Q: What surface of the target does this binder cover?

A: The target is a bacterial DUF1186 domain-containing protein. The binder, a nanobody, covers a mostly helical face and a neighbouring loop, where acidic side chains lie among hydrophobic ones. All structures and outcomes here are computed predictions, untested by experiment.

Q: These are the sequences, each numbered consecutively, with no antibody numbering scheme.

Target: MADNKDQNTEQKSNLPALTKQVMELVLSGSLGHAEQAFADAADQYGDLAVVEVLNAIPPQVTALHLAGFDGGKMSLATLLVPPKAWADSLAFIAATWSDDQIEDDPERIAESLFAHIHGVVFSTDDAERRRELLLEASATDWGATAFAILFSMAPKEILEVAGEIVIKGPYVTGVTSSDNDVVPLAIELAQANEDGWDRSLFELFPDFRHSADLADAEYSDDPDEEPTMLQRSTKELLYRLRKQVPSTRSAPRSSTRRSLGTGIFS

Starting binder: QVQLQESGGGLVQPGGSLRLSCAASGDISRFFRMGWYRQSPGKQRELVATIFIVGLRFHVYSVKGRFTISRENAKNAWYLQMNSLKPEDTGVYYCHAKSYDLRRSWGQGTQVTVSS

Computed backbone of the complex, before any changes:
């Protein structure tokens, strides 16, 4: 227990070597050893050293580790990953999906993505950390599609959440008839970033994107009549996320922050 | 830049009715949702009702069954039918819209006074 962690401040100059070690372990598939390296670094240098390594590894590597590590086990990387580093990694999960995998079992892929995102967000009972994770993820170019994939498995519940968010605002805690784990995730997303929540709805339900012609044709004046909503299929959303995977060239681009200014969901 | 203009406010006795109108200066198909907010004396502005362009409608609990939001695409307008008015409904009513580019538009407000 009584280690000399303060004496190891000078060894933080070895963070590049630790970062390289972690990257090699993750790329070789040795995710348990990568977690042990994080634990050893936390013991020797403190949790901030782990945070610095997680900030330094490329988002492709972050995705491999966080999405691939056994969700039933404690992951120090999951507990300590900076929200932006995690958010930047999300699209790269889709880079590994082949057409055959998407065509064969799109629901299994969506369930795996749900387990990952839900697991990271709810790894903590700190509401401020959950808010920061959701804010950063929903601010990315791919966040709306990533969340829409999760929501595509429970569209009726998502429409109920949409109503509850509008009606109750910050006091919403759930929907009356559902214990689906997607519901608390959707509620926390909407509270963290209303615009990101709206963009996810646009991705899931293309009718929100339709022109005045559609709106004229199908509107009912009867307040008791509910409209029939077309949704994008889970399969279509998986293809859409994969198309949003960033180029493997990692040059900084100031214009990337403004890529959403084209008028479609921006 | 689409502009929003409310009309239909006024003084009414408890139990009475009013119909508020919001006229948009342009095509409302650019908005994915439109709504009404109100600000009562001494309180913050609060949502009353929302209608999405696709026709889904939501009303806050305190007005459900008494108020009905609707829209009329051909006139670039949406409405709030307010029945069984109570003194607690007194306030300035604002129409509101949020576009697909996530910009918000507000009207200037219309006064509704419910007084015996």
């Amino acid at each position: 227990m009584a280690d000399n962690k303060d004496q190891n401040t000078e060894q933080k100059s070895n963070l590049p070597a630790l970062t390289k070690q972690v990257m090699e372990l993750v790329l070789s598939g040795s995710l348990g050893h990568a977690e042990q390296a994080f634990a050893d670094a936390a013991d020797q240098y403190g949790d901030l050293a782990v945070v610095e390594v997680l900030n330094a590894i490329p988002p492709q590597v972050t995705a491999l580790h966080l999405a691939g590590f056994d969700g039933g086990k404690m992951s120090l990387a999951t507990l300590l990953v900076p929200p932006k580093a995690w958010a930047d990694s999300l699209a790269f999960i889709a880079a590994t999906w082949s057409d055959d995998q998407i065509e064969d079992d799109p629901e299994r892929i969506a369930e795996s993505l749900f387990a990952h995102i839900h697991g990271v967000v709810f790894s903590t009972d700190d509401a401020e950390r959950r808010r920061e994770l959701l804010l950063e993820a929903s601010a990315t170019d791919w966040g709306a599609t990533a969340f829409a994939i999760l929501f595509s498995m429970a569209p009726k519940e998502i429409l109920e959440v949409a109503g509850e968010i509008v009606i109750k605002g910050p006091y919403v805690t759930g929907v009356t008839s559902s214990d689906n784990d997607v519901v608390p995730l959707a509620i926390e997303l909407a509270q963290a970033n209303e615009d990101g929540w709206d963009r996810s709805l646009f991705e899931l339900f293309p009718d929100f994107r339709h022109s005045a012609d559609l709106a004229d044709a199908e509107y009912s004046d009867d307040p008791d009549e509910e409209p029939t909503m077309l949704q994008r299929s889970t399969k279509e959303l998986l293809y859409r996320l994969r198309k949003q995977v960033p180029s493997t060239r990692s040059a900084p681009r100031s214009s990337t922050r403004r890529s959403l200014g084209t008028g479609i969901f921006s | 830049q689409v502009q929003l203009q409310e009309s239909g406010g006024g003084l009414v006795q408890p139990g009475g009715s009013l119909r508020l109108s919001c006229a948009a200066s342009g095509d409302i198909s650019r908005f994915f949702r439109m709504g009404w907010y109100r600000q009562s004396p001494g309180k913050q502005r609060e949502l009353v009702a929302t209608i999405f362009i696709v026709g889904l409608r939501f009303h806050v609990y305190s007005v459900k069954g008494r108020f009905t939001i609707s829209r009329e695409n051909a006139k670039n307008a949406w409405y709030l039918q307010m029945n069984s008015l109570k003194p607690e409904d007194t306030g300035v009513y604002y129409c509101h819209a949020k576009s697909y580019d996530l910009r918000r538009s507000w009207g200037q407000g219309t006064q509704v006074t419910v007084s015996s």

The first trial changes the binder's CDR3 with Y100→N. What happens?

A: Y100 rests against target F202, F208 and R209 and hydrogen-bonds to the F208 backbone. The change is predicted to boost binding, so this design becomes the parent, the one that later changes build on. N100 touches only R209, bonding to its backbone. The contacts alone do not explain the gain.

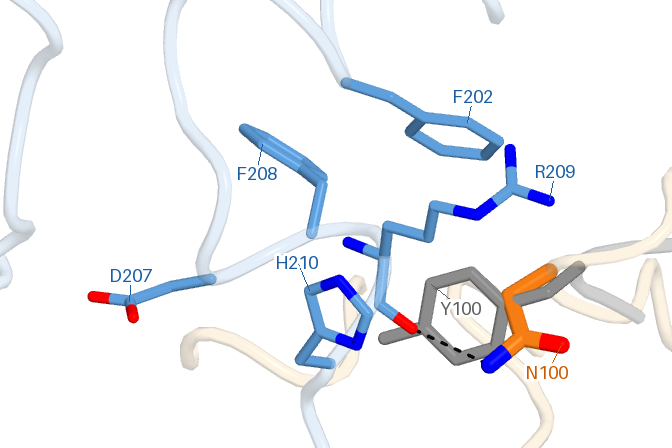
Y100→N beside target F202, F208 and R209, with the old side chain gray, the new one orange and target residues blue. Each close-up shows one of several predicted models, with close polar atoms joined by dashes; a bond that most other predictions lack is treated as absent in the text.

Q: What about L102→I, also in CDR3?

A: L102 sits among target D195, D198, R199 and F202. Isoleucine is predicted to diminish binding greatly, and the parent stays. The variant cannot be placed reliably on the target, leaving no contacts to interpret.

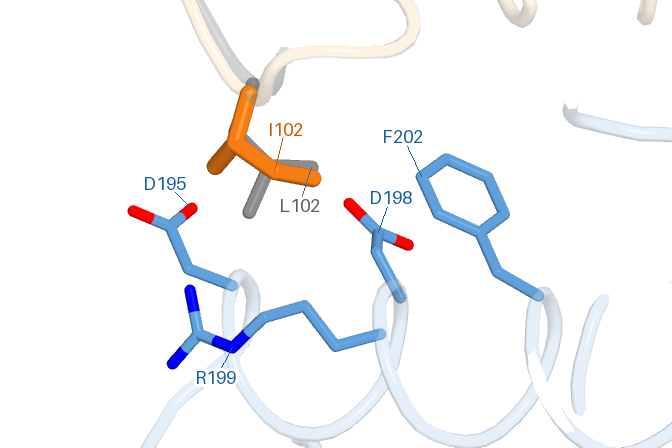
L102→I with target D195, D198, R199 and F202.

Q: And I53→N in CDR2?

A: I53 lies against target S211. A large boost in binding is predicted, making this the new parent. N53 touches target F208 and hydrogen-bonds to its backbone, and the binder shifts position. A small amide probably suits this spot because it can pair with the main chain, as isoleucine's side chain cannot.

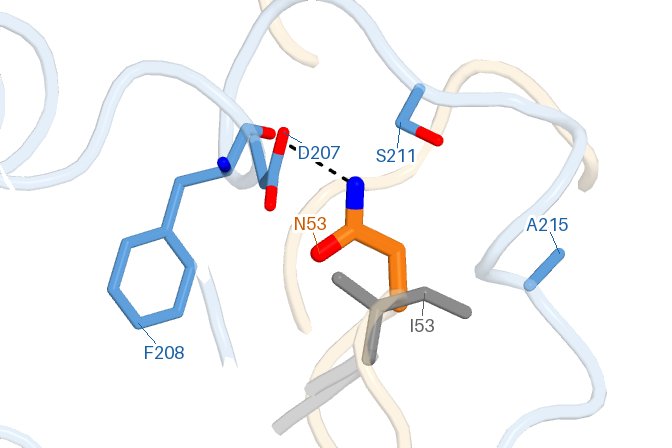
I53→N near target D207, F208 and S211.

Q: How does F32→Y in CDR1 fare?

A: F32 contacts target D198, F202 and F208. The change is predicted to diminish binding and is dropped. Y32 keeps those neighbours and adds a hydrogen bond to D198, while the backbone of binder S29 gains one to target S211. Stripping water from the hydroxyl may cost more than these bonds repay.

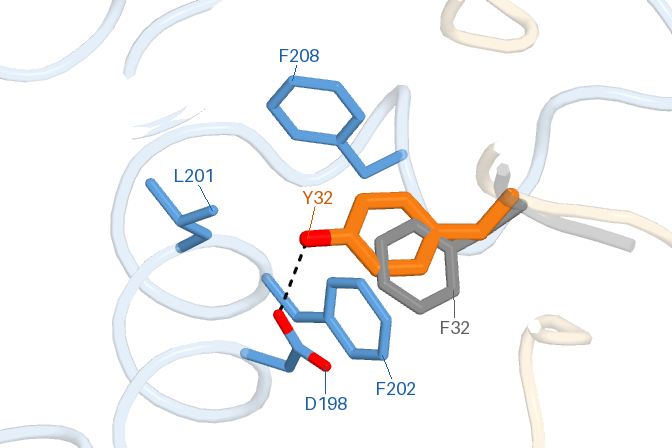
F32→Y among target D198, F202 and F208.

Q: What does S29→M do in the same loop?

A: S29 has no lasting contact with the target. Predicted binding is essentially unchanged, so the parent keeps serine. M29 only grazes target A212, probably too lightly to matter.

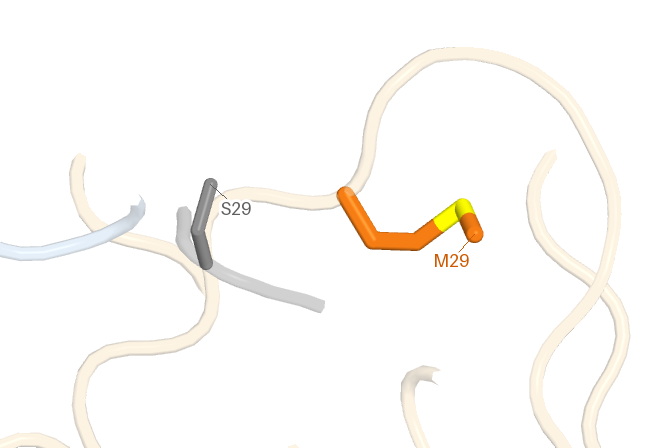
S29→M, with the old binder overlaid on the new pose and no target residue near enough to draw.

Q: What does L102→I do in the present parent?

A: L102 still meets target D195, D198, R199 and F202. Binding is again predicted to diminish sharply, and leucine stays. I102 holds D195 and F202 but loses D198 and R199, although binder R57 gains a hydrogen bond to the backbone of target S220. Isoleucine branches closer to the main chain, which likely fits this site less well.

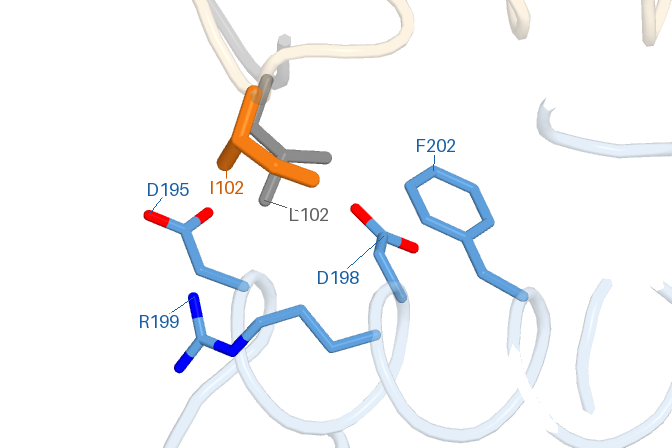
L102→I against target D195, D198, R199 and F202.

Q: And L102→E?

A: This replaces the same leucine, lying against target D195, D198, R199 and F202. It is predicted to diminish binding greatly and is not kept. No dependable pose emerges, but a carboxylate would plausibly be repelled by the aspartates and sit poorly against F202.

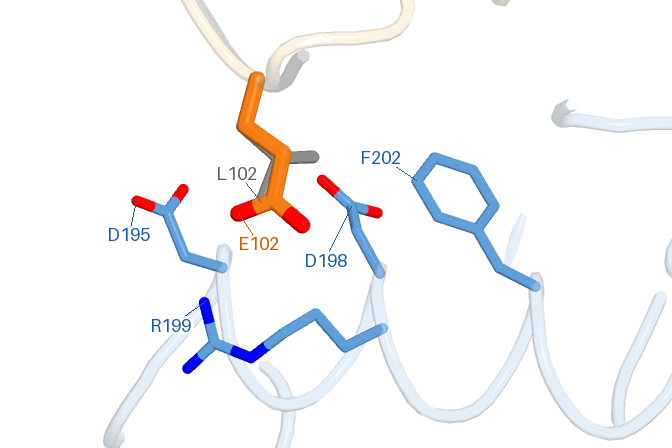
L102→E overlaid on the parent's pose, beside target D195, D198, R199 and F202.

Q: What if S29→M, F32→Y and F52→W come together?

A: S29 has no steady partner, F32 meets target D198, F202 and F208, and F52 in CDR2 meets target A162 and F208. The combination is predicted to diminish binding severely, so the parent stands. The variant has no trustworthy pose. Y32 is unfavorable alone and may contribute, but this trial cannot divide the blame.

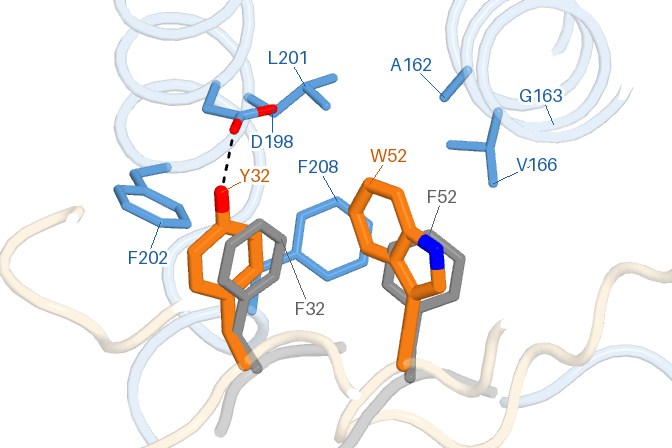
F32→Y and F52→W with target A162, V166, D198, F202 and F208.

Q: How about F52→W, N100→L and R104→H?

A: F52 touches target A162 and F208, N100 bonds to the backbone of target R209, and R104 in CDR3 forms salt bridges with target E194 and D195. Together the changes are predicted to boost binding, and all three pass into the parent.

In a shifted pose, W52 adds target V166 to its contacts, and L100 lies against F202, F208 and R209. H104 makes no steady contact, and binder R33 loses its salt bridge to target D198. Broader hydrophobic packing may outweigh the lost charge pairs, though no single change can take the credit.

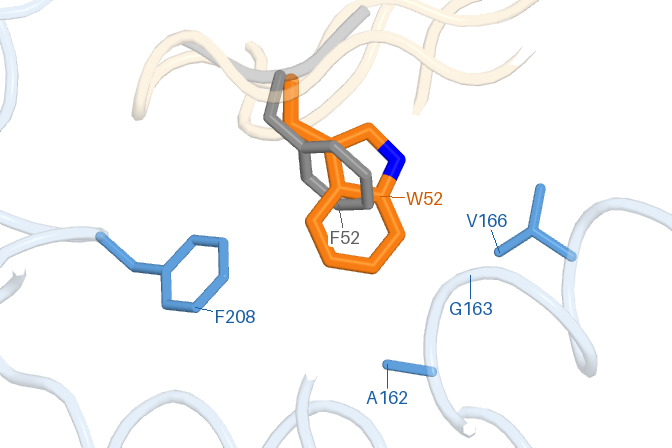
F52→W beside target A162, G163, V166 and F208.

Q: What follows from F32→D, L100→F and L102→F?

A: All three old residues touch target F202. F32 also meets D198 and F208, L100 meets F208 and R209, and L102 meets D195, D198 and R199. The prediction is greatly diminished binding, and the set is discarded. With no reliable pose, the cause is uncertain: D32 may repel target D198, or the new rings may crowd F202.

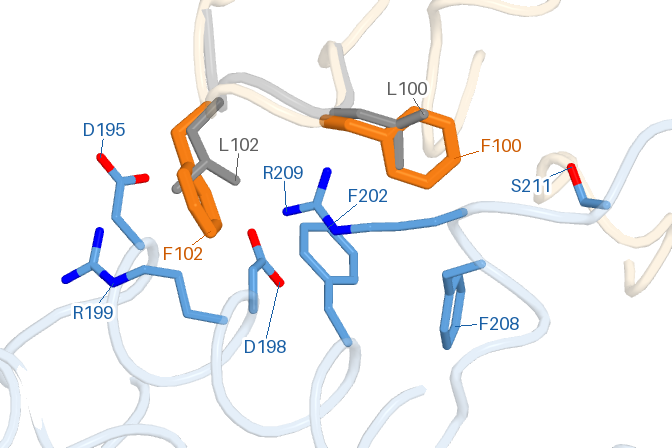
L102→F and L100→F overlaid on the parent's pose, near target D198, F202, F208 and R209.

Q: And L102→I, now that the parent carries W52, L100 and H104?

A: L102 retains its target neighbours D195, D198, R199 and F202. Once more the change is predicted to diminish binding steeply and is rejected. I102 again loses D198 and R199, and binder N53 loses a hydrogen bond to target S211. The repetition suggests that shape matters here beyond hydrophobicity.

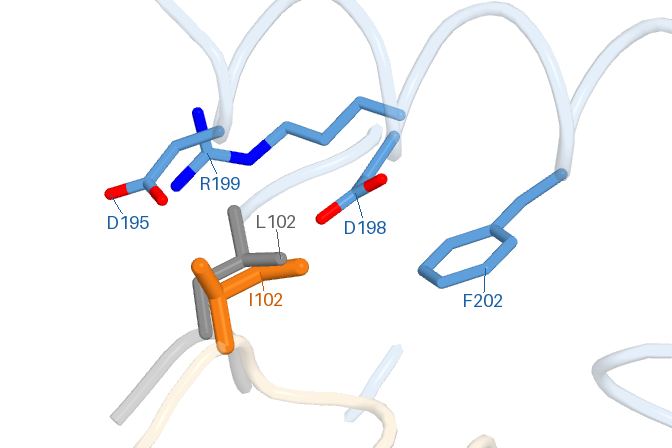
L102→I amid target D195, D198, R199 and F202.

Q: What does L100→A do?

A: L100 spans target F202, F208 and R209. Alanine is predicted to diminish binding, so leucine remains. A100 reaches only R209, while binder V54 picks up target L214. Lost packing on the rings is a plausible cause. Asparagine also misses them, but has a hydrogen bond to the R209 backbone that may compensate.

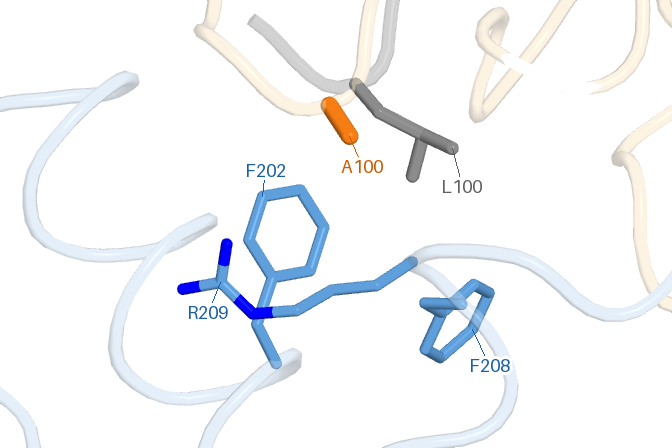
L100→A facing target F202, F208 and R209.

Q: And F32→W?

A: F32 nestles against target D198, F202 and F208. Binding is predicted to stay about level, and the parent is retained. W32 touches the same residues, which suggests that a larger ring fits but adds little.

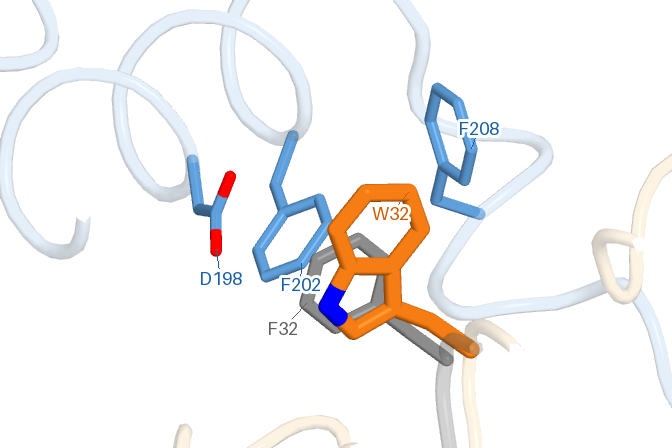
F32→W next to target D198, F202 and F208.

Q: How do F32→R, F58→W and L100→F fare together?

A: F32 and L100 share target F202 and F208 and touch D198 and R209 respectively, while F58 in CDR2 covers target G163 and I167. This set is predicted to diminish binding greatly and is left behind. No convincing pose is found. A charge among the target's rings or excess bulk could be responsible, but the effects cannot be separated.

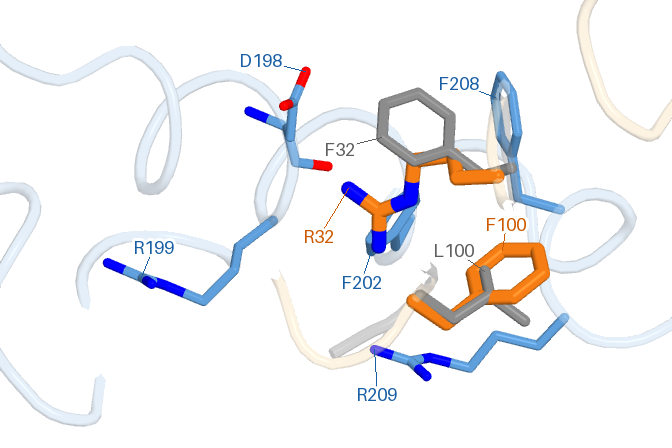
F32→R and L100→F overlaid on the parent's pose, with target D198, F202, F208 and R209.

Q: What about V54→R, F58→G and L100→T?

A: V54 in CDR2 contacts target D207, F208 and M229, F58 covers G163 and I167, and L100 spans F202, F208 and R209. Predicted binding diminishes sharply, leaving the parent in place.

The binder moves, forming salt bridges from R54 to target D207 and from R33 to target D198. However, G58 only brushes I167, and T100 keeps just R209, with a hydrogen bond from its own backbone. Binder F32 loses target F208, and binder L56 loses target P227. The new charge pairs apparently cannot replace so much packing.

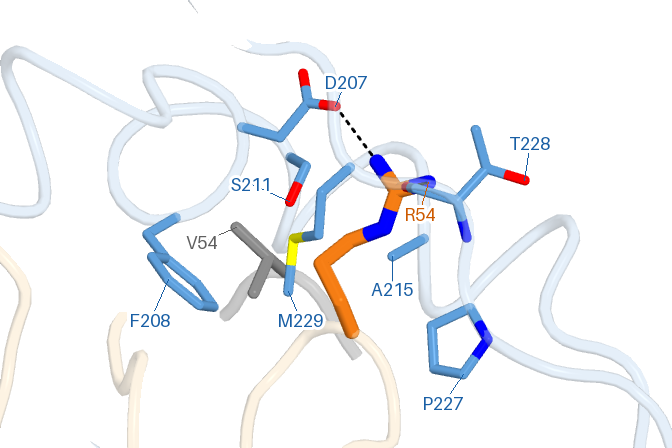
V54→R near target D207, F208 and M229.

Q: And R33→K, F58→Q and L100→R?

A: R33 in CDR1 pairs with target E194, F58 rests on G163 and I167, and L100 on F202, F208 and R209. These changes are predicted to diminish binding heavily, and none is kept.

In an altered pose, K33 pairs with target D198. Q58 hydrogen-bonds to the target backbone at L159 and G163, and R100 does so at R209 and S211. Binder L47 and W52 both lose target V166, and N53 no longer rests against S211. Trading hydrophobic contact for polar bonds probably hurts, though no change is isolated.

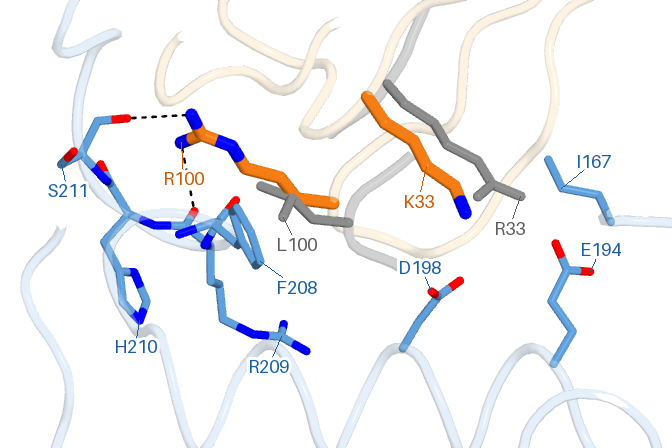
L100→R and R33→K with target E194, D198, R209 and S211.

Q: Which design is best overall?

A: It carries F52→W, I53→N, Y100→L (by way of asparagine) and R104→H. Together these are predicted to boost binding greatly over the start, and the interface is modelled with confidence.

Its sequence: QVQLQESGGGLVQPGGSLRLSCAASGDISRFFRMGWYRQSPGKQRELVATIWNVGLRFHVYSVKGRFTISRENAKNAWYLQMNSLKPEDTGVYYCHAKSLDLRHSWGQGTQVTVSS

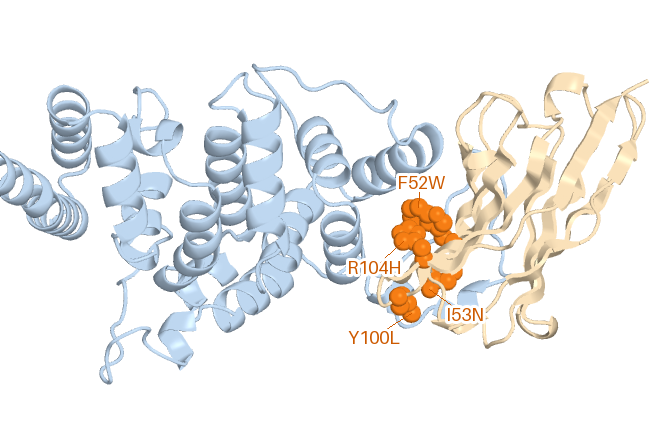
The whole final complex, with the target pale blue, the binder pale orange and side chains that differ from the start as orange spheres.

Q: What does this target want from a binder?

A: The predictions favor hydrophobic side chains around target F202 and F208. On the binder, that means phenylalanine or tryptophan at 32, leucine over alanine at 100 and, most clearly, leucine at 102. They also favor asparagine at 53, bonding to the target's F208 backbone and S211.

Binder L47, W52 and F58 cover the target helix from A162 to I167, V54 and L56 reach the loop at M229 and P227, and R33 and K98 pair with the acidic patch around E194. None of these is changed alone, so their individual roles are less certain.

The predictions argue against isoleucine or glutamate at 102, tyrosine at 32, and giving up several hydrophobic contacts at once for extra hydrogen bonds or salt bridges.